The target was a STAS domain-containing protein from Pseudonocardia, possibly just one domain of the full protein. Its binding site lay across neighbouring helices and the loops beside them, a largely hydrophobic surface with polar and charged edges.

Target sequence: MSTHANDLDCSFRRYGDAMVLALSGPVDYATVRRVGAAVERAFTDPASGTVILDLSEVDFLGSAGIGILVEVAEAQRRDGVPTLRIVVDGTRPVIRPIQLTGLDTVLALYRSPEDALRDVERWRGSASASSGTST

Starting minibinder, 80 residues: PSEEERRKKKYSAILHVYDKKTNKLLLSYKDQKVPPNKEPTDEQIREMYRPGVEGFLRALRLGRGMVNIYGELELIKVPQ

The two are predicted to dock like this:
Amino acid sequence: MSTHANDLDCSFRRYGDAMVLALSGPVDYATVRRVGAAVERAFTDPASGTVILDLSEVDFLGSAGIGILVEVAEAQRRDGVPTLRIVVDGTRPVIRPIQLTGLDTVLALYRSPEDALRDVERWRGSASASSGTST
Amino acid sequence: PSEEERRKKKYSAILHVYDKKTNKLLLSYKDQKVPPNKEPTDEQIREMYRPGVEGFLRALRLGRGMVNIYGELELIKVPQ
């Protein structure tokens, strides 16, 4: 039972080699450090191959939260391999700052965790098929 | 009001993003922050927003290629 009904909640759930970090509540200045720590923990877990950040239950995404997303996007560009997939319901207001900044063109966005997980399996199969290239 | 309700009190600001060369307004975004437990001054509010402003500008650079930009905050006074 939470005495902070609109406080942030972070939960981790493993599906194979994918870690789903689900957030609920607000991502703002008061909660952003907890979000950052949770994201870092998901990425540094040695059993994790792919992280799925599920924002479907986030009810507010402020500029501080955009900062976390941009840090992840910059890391992915530098490394050249998408290791973060983002679940966001495109009908909710939280998509708006992502679209406004253009991060929707550089992040892998999905409408559900199931879609993100399906894409992870598709990449796994594709990577196996492409291993025969000798050029 | 309860302590939880006092901590959930929000302040609003509009982030205006300008082209550094032309000073034209490129876009605006309304943001909200949860204040500390004290009644903050305008400068304290601006400092609370500063990391988010910097992050939003970085996002615009990455997502839209808007590299020559600066931001300014317009604080919104919310009636009680």

All structures and binding outcomes described here were computed, not measured.

At the start, the binder's second helix laid F56, A59, L60 and L62 against a patch that included the target's I66, V70, L100, T101 and L103. The binder's second strand ran past the target's F60 and S63. Each round edited the parent sequence, meaning the best design up to that point, and only edits from rounds with a predicted gain were carried forward.

## Round 1: Q32E

Q32E, in the binder's second strand, gave a predicted loss. The glutamine had rested against the target's F60, whereas the glutamate found no lasting partner. A charge is costly to bring into an interface without compensating interactions, which may have been the problem here.

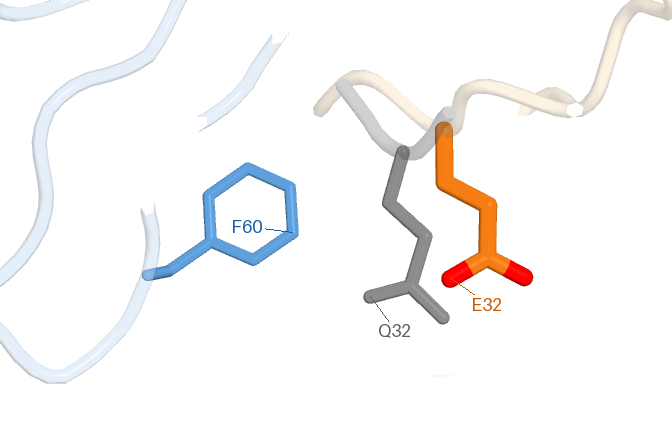
Q32E beside the target's F60, with the old side chain in gray, the new one in orange and target residues in blue. These views use one predicted model apiece and draw its polar contacts as dashes; some don't hold up in repeat predictions, and the text doesn't count them.

## Round 2: Y49L/L62F

Y49L/L62F, both in the second helix, produced a predicted gain and entered the parent sequence. Binder position 49 had no stable contact before or after. F62 met the same target residues as the leucine had: V70, A73, E74, R77 and V106. The larger ring may have filled that surface better, although neither edit was tested alone.

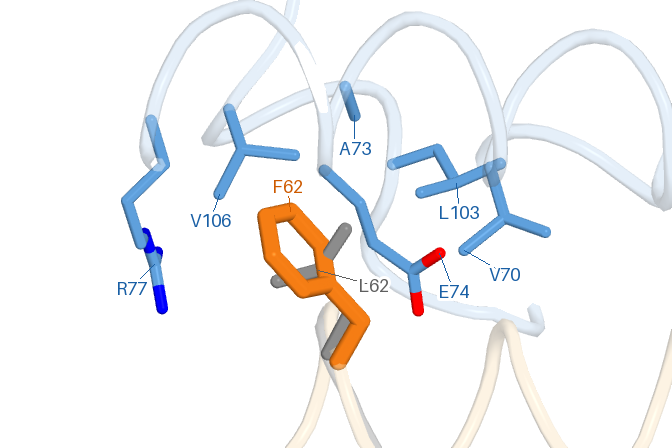
L62F among the target's V70, A73, E74, R77, L103 and V106.

## Round 3: D31V

A predicted loss followed D31V. The aspartate had hydrogen-bonded to both the backbone and side chain of the target's S63, which the valine only grazed. The backbone of binder V34 also lost its hydrogen bond to the target's Y29. Giving up these bonds with nothing to replace them was the likely cost.

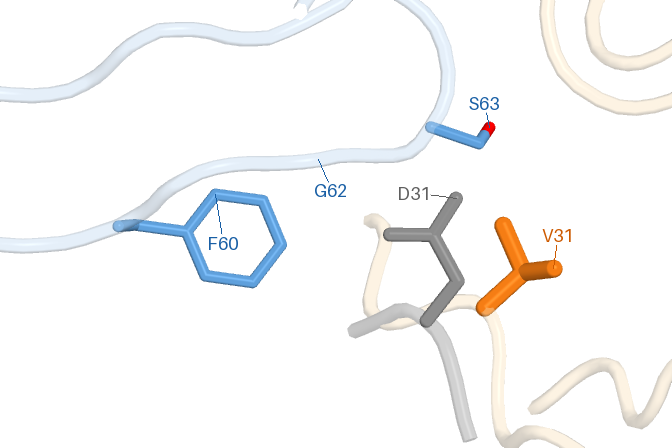
D31V near the target's F60, G62 and S63.

## Round 4: D31E

D31E left predicted binding about the same and was not kept. Glutamate preserved the hydrogen bonds to the target's S63 and also leaned on its G62. The longer acid apparently did the same job as the shorter one.

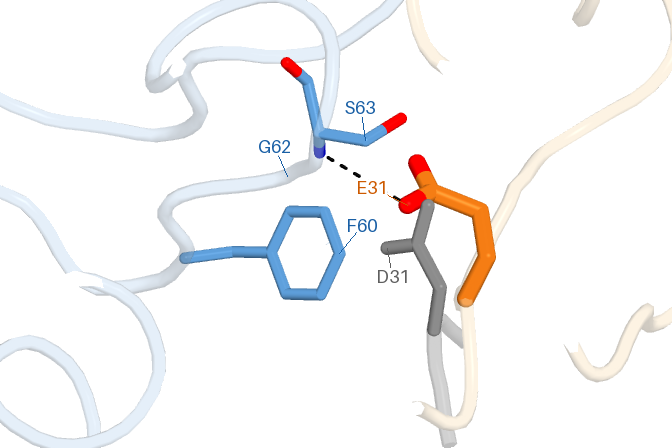
D31E with the target's F60, G62 and S63.

## Round 5: Y29W/G55L/A59I

Y29W/G55L/A59I brought a large predicted loss. In the parent sequence, binder Y29 lay against the target's P97 and L100, G55 skimmed the target's I66, G67 and V70, and A59 nestled among its V70, T101 and L103. The variant could not be placed reliably, so its contacts were unknown. Every edit added bulk, making crowding plausible, but none could be singled out.

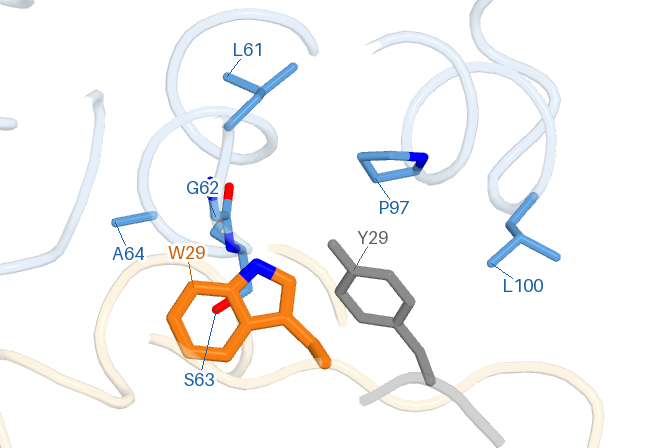
Y29W, with the variant laid onto the earlier design's pose, near the target's S63, P97 and L100.

## Round 6: Q32E/P35V/P36V

Q32E/P35V/P36V yielded a predicted gain, and all three edits were carried forward. E32 now lay against the target's D28 and Y29 and hydrogen-bonded to the latter's backbone, despite sharing D28's negative charge. Both prolines had only brushed the target's Y29; V35 remained a light contact, while V36 reached the target's M1.

Binder V34 and L49 also settled against the target's Y29, as K33's packing and V34's backbone hydrogen bond there disappeared. Since Q32E alone had been unfavorable earlier, removing the rigid prolines may have let the strand sit differently.

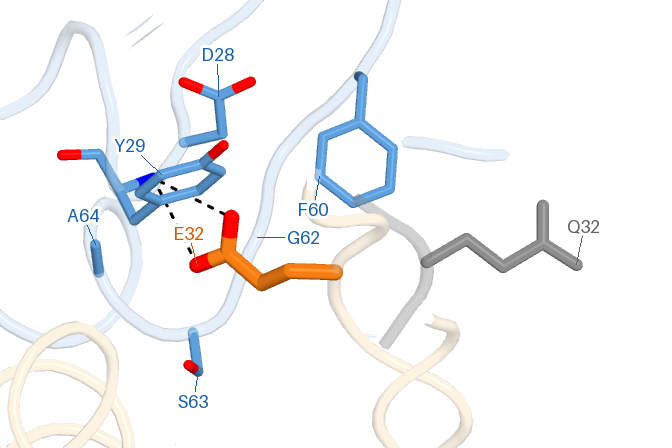
Q32E among the target's D28, Y29, F60, G62, S63 and A64.

## Round 7: E32D

With E32D, the prediction hardly moved, and the parent sequence kept E32. The shorter side chain gave up the contacts with the target's D28 and Y29 and merely grazed its F60. Relief from charge repulsion may have offset the lost packing and hydrogen bond.

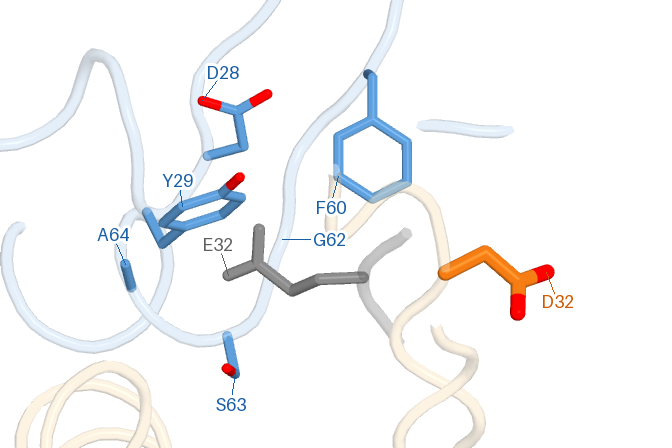
E32D near the target's D28, Y29, F60 and S63.

## Round 8: D31Y/K33A

The pair D31Y/K33A caused a large predicted loss. Tyrosine still touched the target's S63 but lacked the aspartate's hydrogen bonds, and binder E32 came away from the target's D28 and Y29. Binder position 33 stayed in faint contact with the target's Y29. The strand seemed to have lost its polar anchors, though either edit could have been responsible.

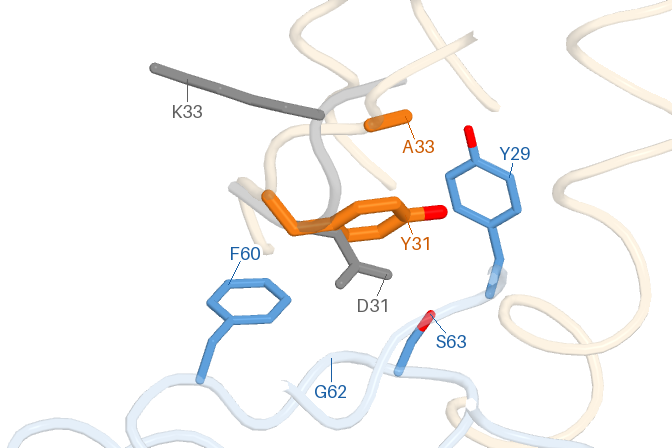
D31Y/K33A with the target's Y29, F60, G62 and S63.

## Round 9: F56S/R64Q

F56S/R64Q came out as a predicted loss. F56 had covered the target's S63, I66, L100 and T101, where serine offered only a hydrogen bond to S63. Binder D31 and G52 lost interactions with that target serine, while E32 gained some around it. Q64 reproduced the arginine's contacts with the target's L100, T101 and G102, so the missing aromatic ring was the likelier cause.

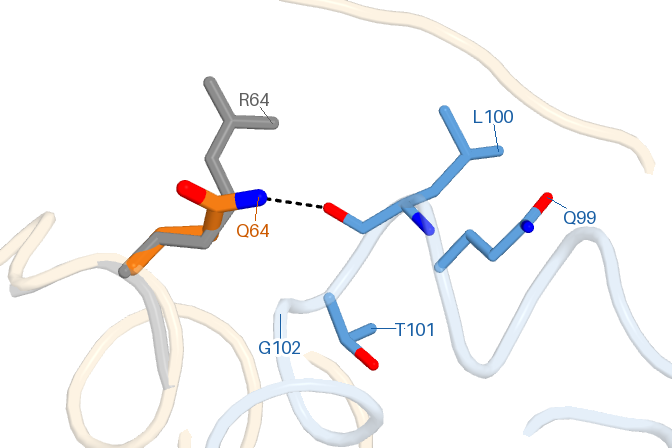
R64Q beside the target's Q99, L100, T101 and G102.

## Round 10: E32I/F62E

For E32I/F62E, the predicted loss was large. I32 held none of the glutamate's contacts, and binder D31 let go of the target's S63. E62 formed a salt bridge with the target's R77, but sat near its negatively charged E74 and no longer reached its V106. The salt bridge evidently could not make up for disruption to both strand and helix.

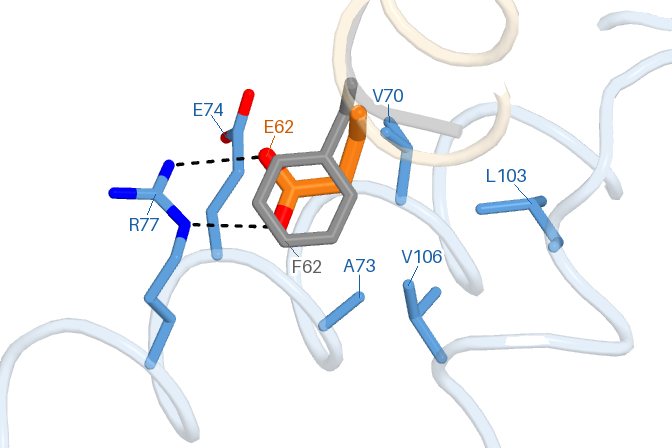
F62E among the target's V70, A73, E74, R77, L103 and V106.

## Round 11: R64K

R64K made essentially no predicted difference, so arginine stayed. Lysine still lay against the target's T101 and G102 but dropped the hydrogen bond to its L100 backbone, suggesting that this bond contributed little.

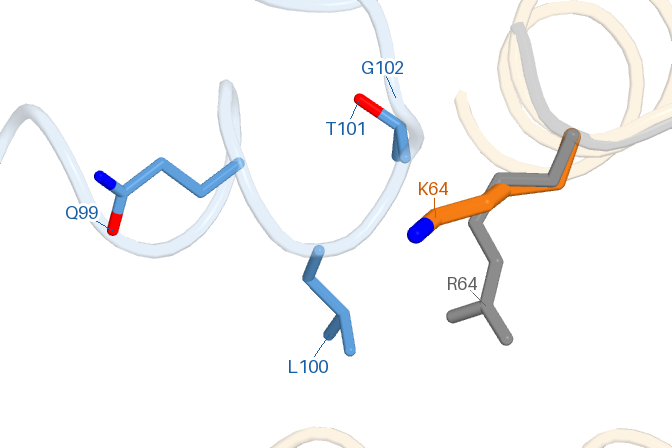
R64K near the target's Q99, L100, T101 and G102.

## Round 12: D31V

D31V gave a predicted gain this time and joined the parent sequence. Valine rested on the target's S63, and a backbone-to-backbone hydrogen bond replaced the aspartate's bonds. Binder E32 added contact with the target's G62 and hydrogen bonds to both the backbone and side chain of S63.

In round 3, the same edit had been made in a strand that still carried Q32 and both prolines. The remodelled strand apparently let E32 take over the polar role, so an edit's value could reverse when its neighbours changed.

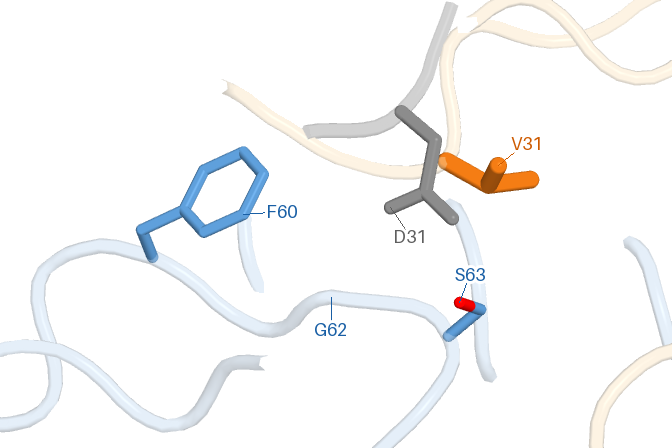
D31V beside the target's F60, G62 and S63.

## Round 13: K33I

K33I led to a large predicted loss. Lysine had lain against the target's F60, whereas isoleucine met the target's Y29 instead. Binder V31 lost both its packing and its backbone bond with the target's S63. The branched side chain may have drawn the strand out of alignment.

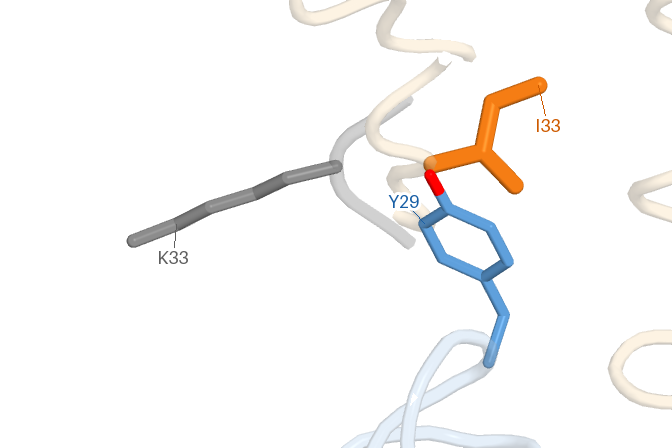
K33I near the target's Y29, with the old binder laid onto the new pose.

## Round 14: Q80L

Q80L, at the binder's C-terminus, registered a predicted loss. Neither residue made a persistent target contact. Binder E32 lost its packing against the target's D28 and G62, but the contacts did not explain how the edit would cause that.

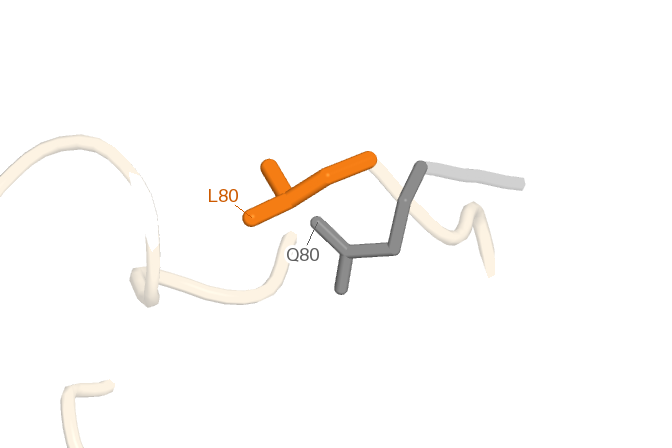
Q80L, with no target residue close enough to be drawn.

## Round 15: L60M

The result of L60M was a predicted loss. Methionine touched the target's T101 just as leucine had, and binder R64 gained a backbone bond to that threonine, but F56 lost contact with the target's L100. Leucine's shape may have helped hold the nearby ring in place.

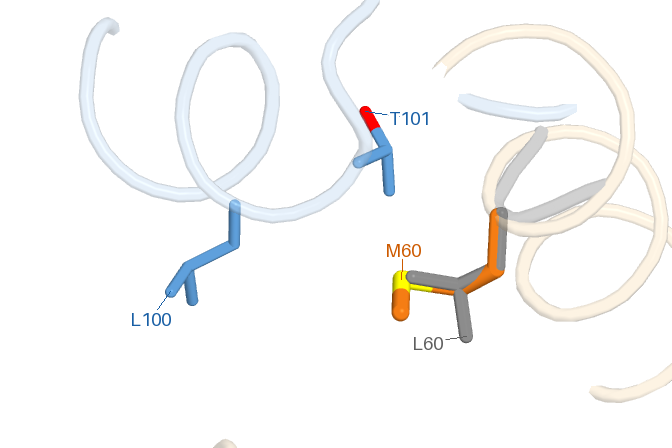
L60M beside the target's L100 and T101.

## Round 16: K33I/N37K

A large predicted loss accompanied K33I/N37K. Binder position 33 again switched from the target's F60 to its Y29, and V31 again parted from the target's S63. In the binder's loop, K37 lost the asparagine's contact with the target's S2. Given round 13, K33I was probably enough to explain the result.

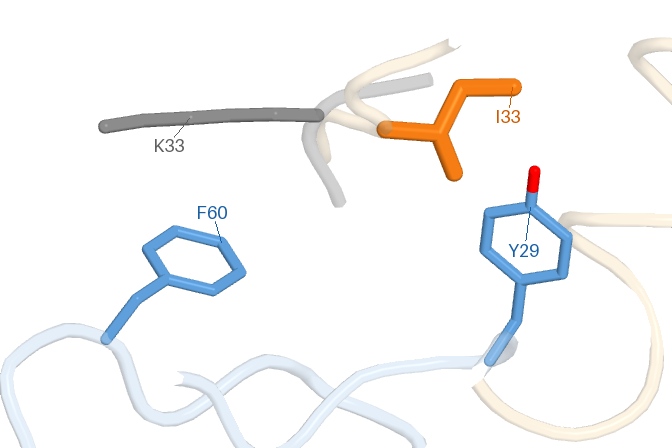
K33I with the target's Y29 and F60.

## Round 17: L60I

L60I produced a predicted loss. Contact with the target's T101 survived, but binder F56 slipped off the target's L100, and R64 off its G102. As with methionine, a similarly sized hydrophobic residue seemed unable to support its neighbours as leucine did.

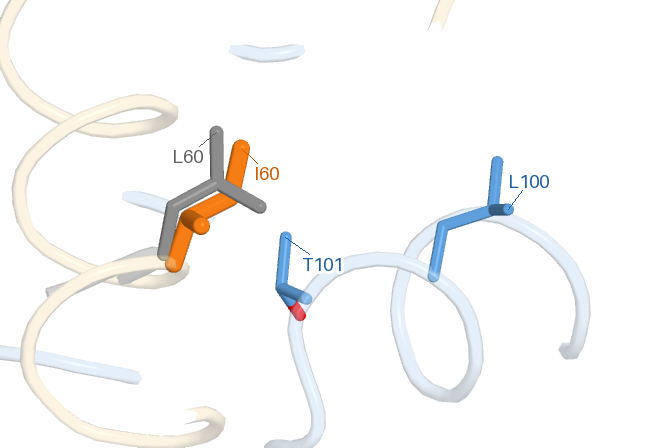
L60I near the target's L100 and T101.

## What this target wants

The best design came from round 12. It carried D31V/Q32E/P35V/P36V/Y49L/L62F and showed a large predicted gain over the start, with a confidently modelled interface.

Final sequence: PSEEERRKKKYSAILHVYDKKTNKLLLSYKVEKVVVNKEPTDEQIREMLRPGVEGFLRALRFGRGMVNIYGELELIKVPQ

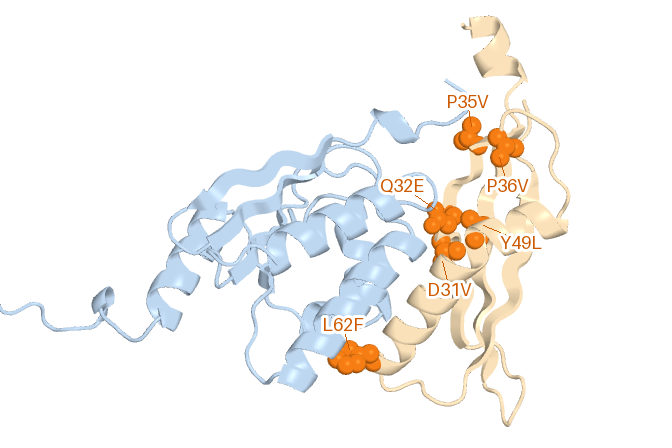
The whole final complex, with the target in pale blue, the binder in pale orange and side chains that differ from the start as orange spheres.

On the binder's helix, the predictions favored well-fitted hydrophobic side chains: phenylalanine at 56 over the target's I66, L100 and T101, leucine specifically at 60, and phenylalanine at 62 against the target's V70 and V106. Binder R58 supplied a salt bridge to the target's E74, though it was never varied, and position 64 accepted arginine or lysine.

On the strand, they favored keeping the target's S63 hydrogen-bonded. An acid at binder position 31 served at first, and valine was preferred there only once E32, V35 and V36 were present. Lysine at 33 suited the target's F60, while binder V34, M48 and L49 gathered around the target's Y29.

The predictions argued against isoleucine at binder position 33 and against removing the bonds to the target's S63 without a replacement. Less certainly, because these edits came in combinations, they also disfavored tyrosine at binder position 31, a small polar residue at 56, an acid at 62, and added bulk at 29, 55 and 59 together.